Client: The target is a colicin immunity protein from Gammaproteobacteria: MDEQLFYEKIGQLLIDAGPSDAKKIIARAELFAEGDGGSYEFDYFNKAGDLNWFDPDGRAVGDLTELLVQLRSHFVMNGLCAGEKAWSGCVVTLDVENIKINIEFKYDN

The starting antibody Fv is: VH: QVQLVESGGGVVRPGRSLRLSCAASGFTFGIRDMNWVRQAPGKGLEWVAYIERLSDNTYYRDSVKGRFTISRDDSKNTLYLQMNSLRTEDTAVYYCARSFGFITRRRPYHHGLGVWGLGTTVTVSS VL: DIVMTQSPLSLSVTPGEPASISCRSSQSLVDSNGNTYLDWYLQKPGHSPQLLIYLVSKRYSGVPDRFSGSGSGTEYTLKISRVEAEDVGVYYCMQSLEFPYTFGQGTKLEIK

Consultant: All structures and binding outcomes here are computed, not measured.

Client: Numbering each chain sequentially, with H: and L: marking the antibody's heavy and light chains, what does H:isoleucine 103 to valine do?

Consultant: The mutant is about level by the score, so isoleucine stays. Either residue hydrogen-bonds through its CDR-H3 backbone to the backbone of target Gly38 and Tyr40. The shorter valine loses contact with target Ser39, apparently at little cost.

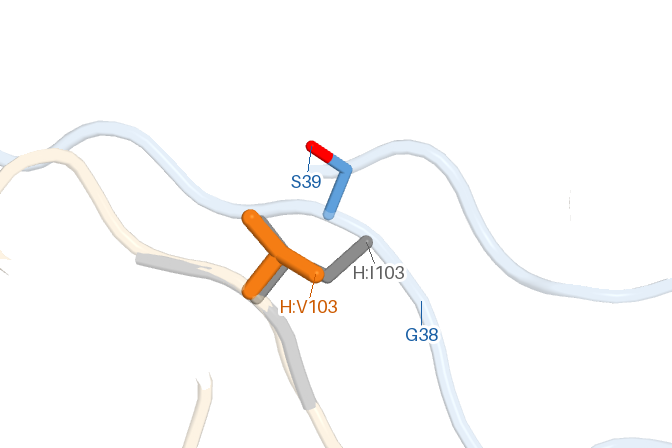
H:isoleucine 103 to valine beside target Gly38 and Ser39, with the old side chain gray, the new one orange and target residues blue. The close-ups each come from a single predicted structure, whose polar contacts are dashed; only those that persist from model to model count as bonds in the text.

Client: What about L:tyrosine 54 to leucine?

Consultant: That is inferior by the score. This framework tyrosine only grazes target Glu66, yet leucine leaves the complex without a reliable model. So slight a contact does not explain the result.

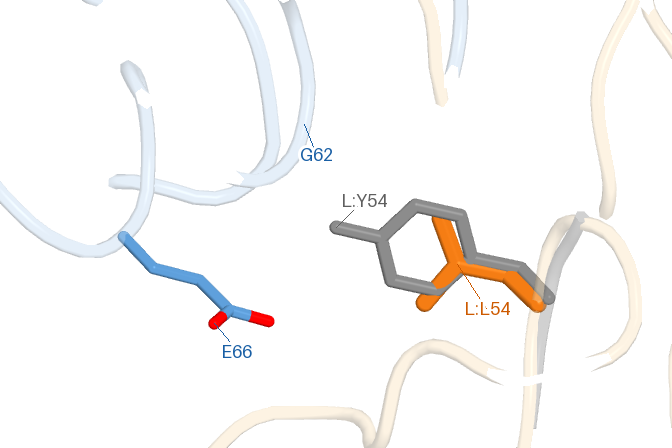
L:tyrosine 54 to leucine, overlaid on the earlier pose, near target Gly62 and Glu66.

Client: And H:arginine 105 to alanine?

Consultant: By the score, it is inferior. This CDR-H3 arginine forms salt bridges with target Glu41 and Asp43, lies against Trp53 and hydrogen-bonds to the Phe42 backbone. The mutant's placement is uncertain, but alanine lacks the necessary charge and reach, which probably outweighs any relief from repulsion by target Arg28.

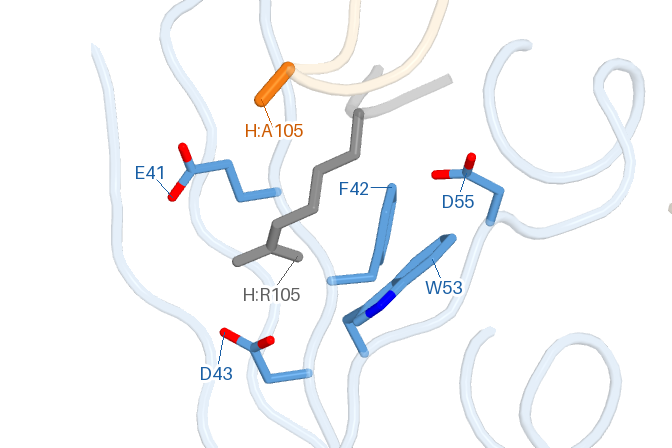
H:arginine 105 to alanine, with target Glu41, Phe42, Asp43 and Trp53.

Client: How does L:serine 57 to threonine fare?

Consultant: It roughly ties with the start and is not kept. In CDR-L2, serine's hydrogen bond to target Arg59 disappears, and threonine finds no lasting partner. A new bond from H:Tyr109 to the backbone of target Pro56 may compensate.

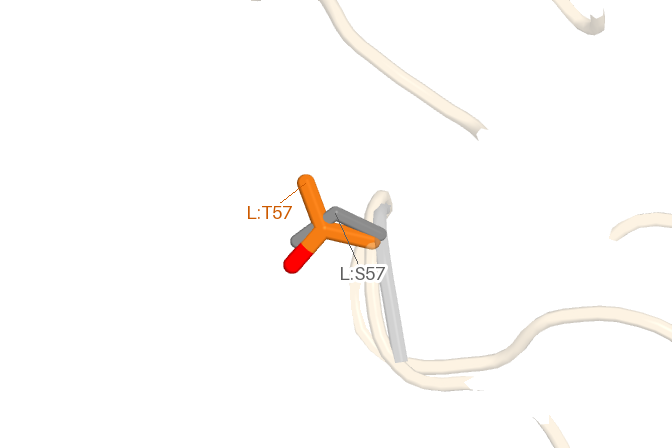
L:serine 57 to threonine, with the old binder overlaid on the new pose.

Client: What happens with H:arginine 32 to tyrosine?

Consultant: The mutant is inferior by the score. From CDR-H1, arginine rests against target Phe32 and pairs with the acidic Glu34 and Asp36. Tyrosine yields no dependable pose; its ring might still pack, but cannot form salt bridges.

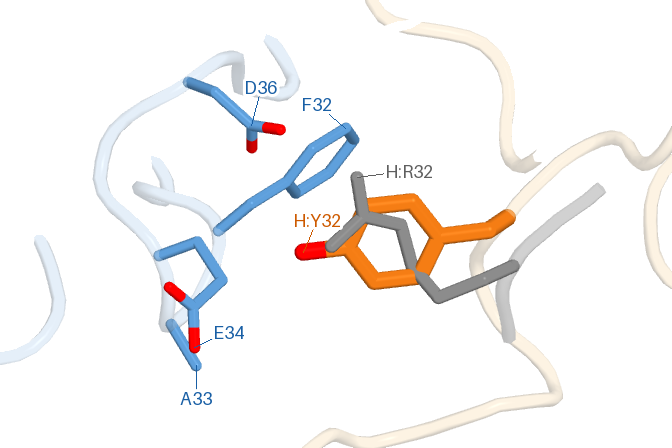
H:arginine 32 to tyrosine, with target Phe32, Glu34 and Asp36.

Client: And L:lysine 58 to glutamate?

Consultant: This change is also inferior by the score. The CDR-L2 lysine makes salt bridges with target Asp63 and Glu66. The new arrangement is unresolved, but glutamate would presumably be repelled by those acids.

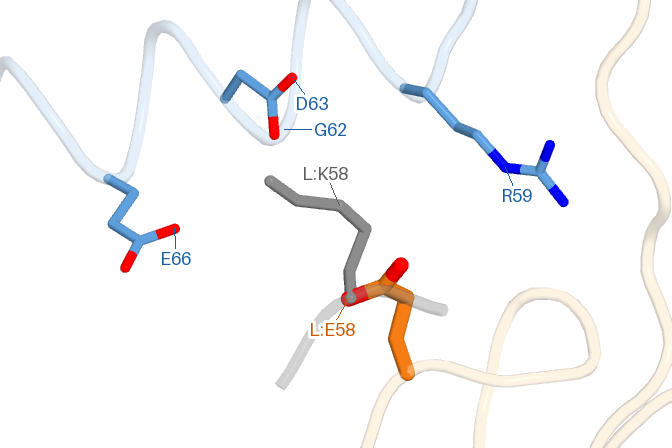
L:lysine 58 to glutamate, with target Arg59, Asp63 and Glu66.

Client: What about H:arginine 32 to valine?

Consultant: Valine is inferior by the score, so the start remains the best design so far. No trustworthy pose emerges. Like tyrosine, valine cannot replace the salt bridges to target Glu34 and Asp36, suggesting that this position needs positive charge.

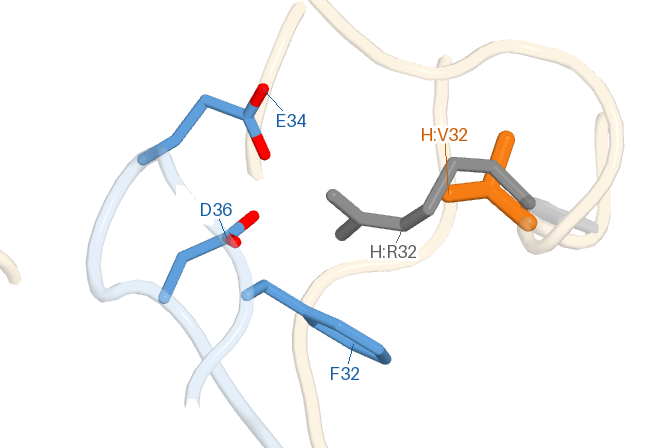
H:arginine 32 to valine, overlaid on the earlier pose, near target Phe32, Glu34 and Asp36.

Client: How does H:phenylalanine 100 to leucine do?

Consultant: It is superior by the score and becomes the best design so far. Both side chains sit against target Asp36. Next door in CDR-H3, H:Gly101 gains a backbone hydrogen bond to that aspartate, while L:Asn35 settles against target Gly58 and L:Ser57 loses its bond to target Arg59. The smaller leucine may let the loop's backbone approach more closely.

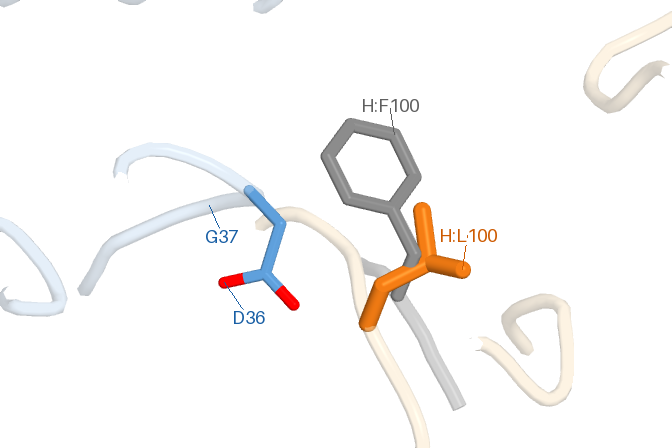
H:phenylalanine 100 to leucine, with target Asp36 and Gly37.

Client: On that background, what does H:arginine 105 to threonine do?

Consultant: By the score it is far inferior, and arginine stays. The mutant cannot be placed with confidence. Threonine is polar, but like alanine it is short and uncharged, so it probably forfeits the salt bridges to target Glu41 and Asp43 and the packing against Trp53.

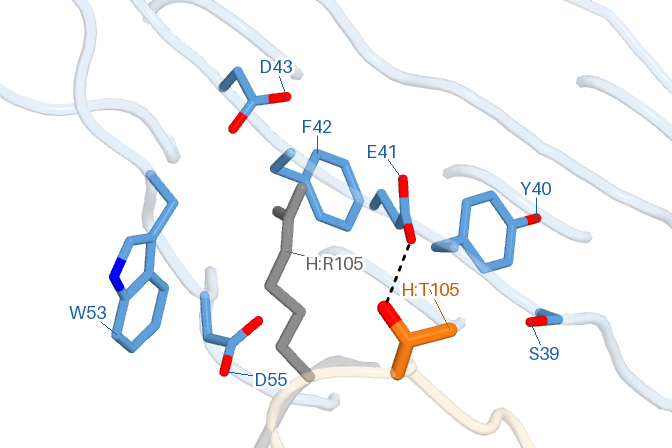
H:arginine 105 to threonine, with target Glu41, Asp43 and Trp53.

Client: And H:tyrosine 109 to asparagine?

Consultant: That mutant is inferior by the score and is dropped. This CDR-H3 tyrosine merely brushes target Asp55, and asparagine gives no reliable structure for comparison. The contacts leave the result unexplained.

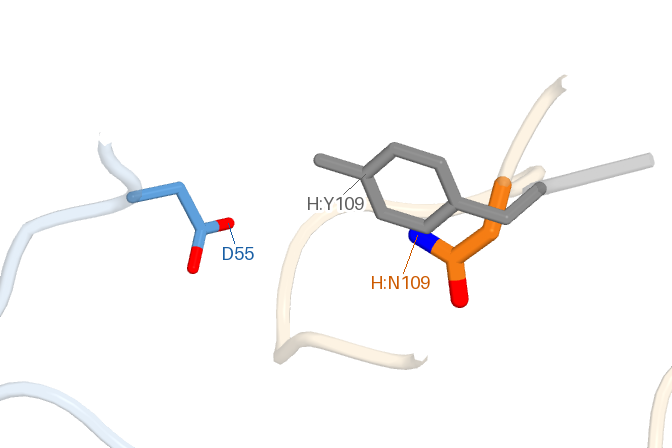
H:tyrosine 109 to asparagine, with target Asp55.

Client: What happens with L:asparagine 33 to aspartate?

Consultant: Far superior by the score, this becomes the best design so far. In CDR-L1, asparagine only skims target Asp57 and Gly58, whereas aspartate nestles against Gly58, and L:Asn35 stops packing there. H:Phe102 shifts from target Gly37 and Thr65 toward Gly38, Tyr40 and Gly58. A negative charge may suit the start of the target helix, near Arg59, although no salt bridge appears.

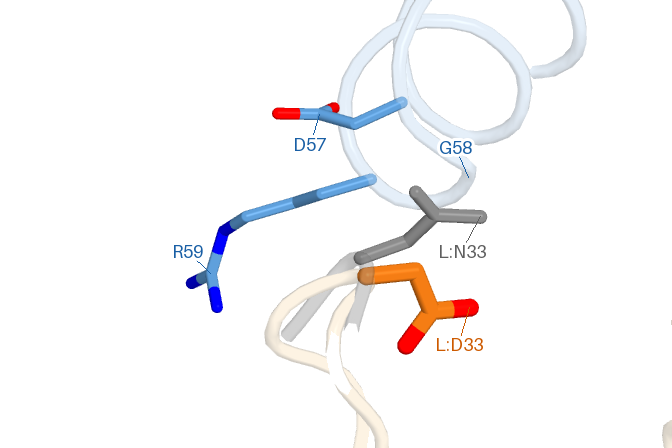
L:asparagine 33 to aspartate, with the old binder overlaid on the new pose, near target Asp57, Gly58 and Arg59.

Client: What about H:isoleucine 103 to lysine?

Consultant: Lysine is superior by the score and is carried forward with H:Leu100 and L:Asp33. The backbone bonds to target Gly38 and Tyr40 are unchanged, so the contacts do not explain the gain. Longer-range attraction to this acidic surface is one possibility.

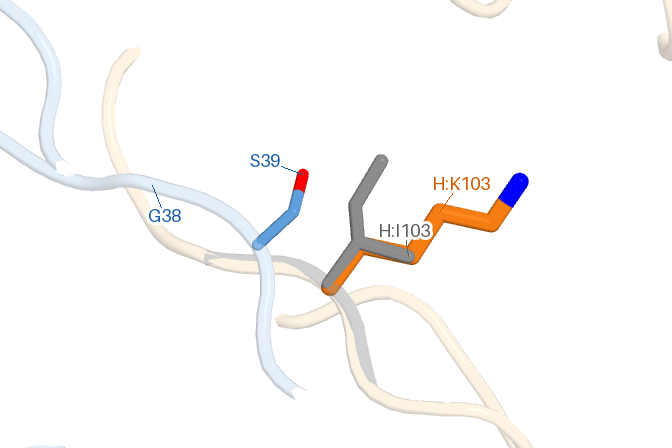
H:isoleucine 103 to lysine, with target Gly38 and Ser39.

Client: How does H:glycine 101 to leucine fare?

Consultant: It comes out far inferior by the score. Leucine keeps the backbone bonds to target Asp36 and Gly38 and adds contact with Phe32, while H:Val2 and H:Phe102 also gain packing. However, H:Ile31 loses target Phe32, H:Arg32 its salt bridge to target Glu34, and H:Arg53 its hydrogen bond to target Ser39. The added bulk seems to displace neighboring loops.

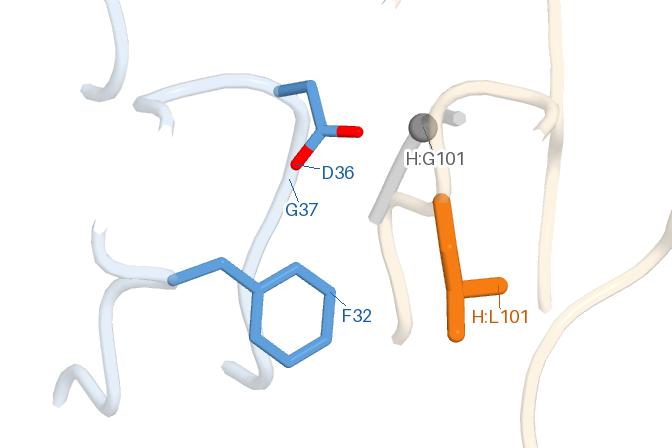
H:glycine 101 to leucine, with target Phe32, Asp36 and Gly37.

Client: And H:glycine 101 to tyrosine?

Consultant: This too is far inferior by the score, so glycine stays. Tyrosine likewise keeps the backbone bonds and reaches target Phe32, and H:Val2 meets target Glu34. But H:Arg53 again loses target Ser39, and H:Phe102 slides from target Gly38 and Tyr40 to Asp36 and Gly37. There appears to be little room for a large side chain.

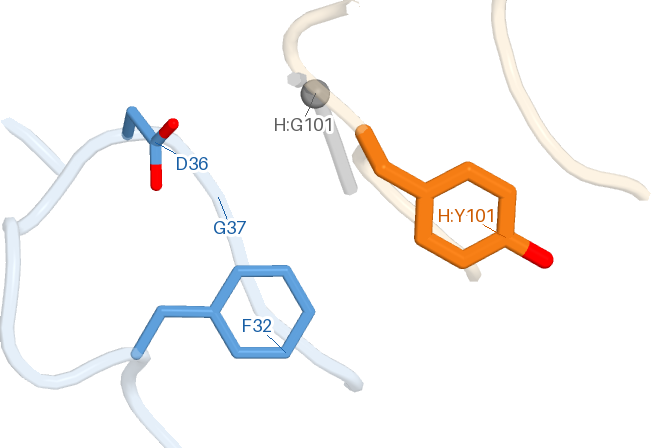
H:glycine 101 to tyrosine, with target Phe32, Asp36 and Gly37.

Client: What does H:lysine 103 to glycine do?

Consultant: By the score, glycine is far inferior, and lysine is retained. The backbone bonds to target Gly38 and Tyr40 persist, and H:Val2 gains contact with target Glu34, so the contacts offer no explanation. Since isoleucine, valine and lysine are all tolerated, glycine may leave the loop too flexible, besides removing a charge.

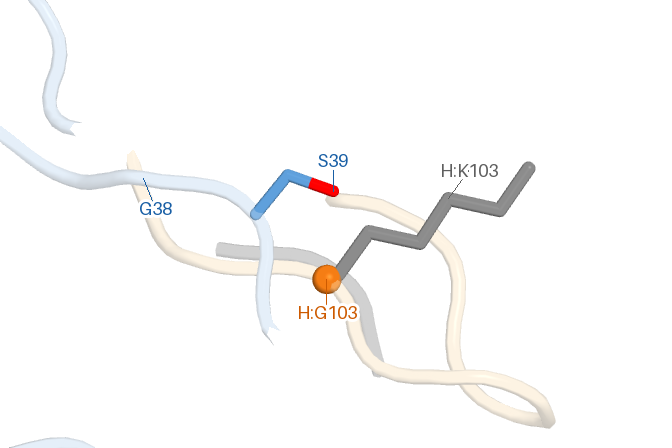
H:lysine 103 to glycine, with target Gly38 and Ser39.

Client: What about L:aspartate 33 to tyrosine?

Consultant: The mutant is far inferior by the score. Aspartate's contact with target Gly58 goes, and tyrosine makes no stable replacement. H:Phe102 moves from target Gly58 back toward Gly37 and Thr65, and H:Thr104 loses target Val61, though L:Asn35 bonds to the target's Gly58 backbone. A bulky neutral ring probably fits this helix end poorly.

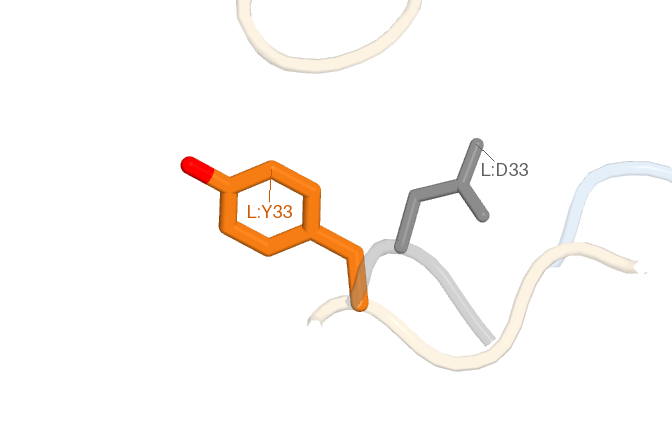
L:aspartate 33 to tyrosine, with the old binder overlaid on the new pose.

Client: Which design is best overall?

Consultant: The one combining H:Leu100, H:Lys103 and L:Asp33, far superior to the start by the score and with a confidently predicted interface: VH: QVQLVESGGGVVRPGRSLRLSCAASGFTFGIRDMNWVRQAPGKGLEWVAYIERLSDNTYYRDSVKGRFTISRDDSKNTLYLQMNSLRTEDTAVYYCARSLGFKTRRRPYHHGLGVWGLGTTVTVSS VL: DIVMTQSPLSLSVTPGEPASISCRSSQSLVDSDGNTYLDWYLQKPGHSPQLLIYLVSKRYSGVPDRFSGSGSGTEYTLKISRVEAEDVGVYYCMQSLEFPYTFGQGTKLEIK

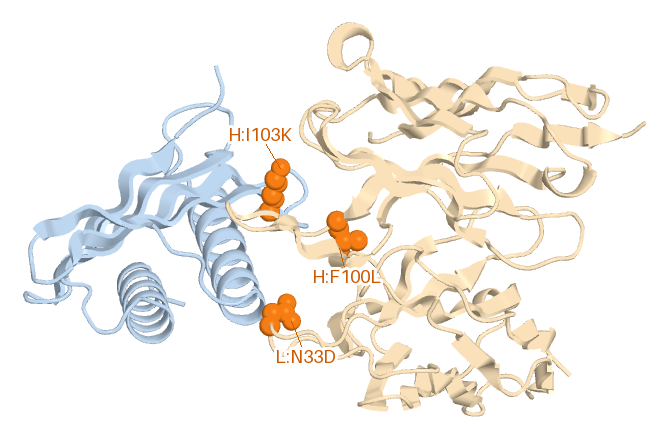
The whole final complex, with the target pale blue, the binder pale orange and side chains that differ from the start as orange spheres.

Client: What does this target want from a binder?

Consultant: The predictions favor a CDR-H3 whose backbone pairs with target Asp36, Gly38 and Tyr40 through H:Gly101 and H:Lys103. Between them, the H:Phe102 ring lies against the target's strand and helix, while H:Thr104 hydrogen-bonds to target Asp55. Positive side chains meet the surrounding target acids: H:Arg32 and H:Arg98 at Glu34 and Asp36, H:Arg105 at Glu41 and Asp43, and L:Lys58 at Glu66.

They also favor leucine over phenylalanine at H:100, lysine at H:103 and a small acidic residue at L:33. They disfavor neutralizing H:Arg32 or H:Arg105, reversing the charge of L:Lys58, adding bulk at H:101 or L:33, and putting glycine at H:103. L:Tyr54 and H:Tyr109 are predicted to be worth keeping too, despite their modest contacts.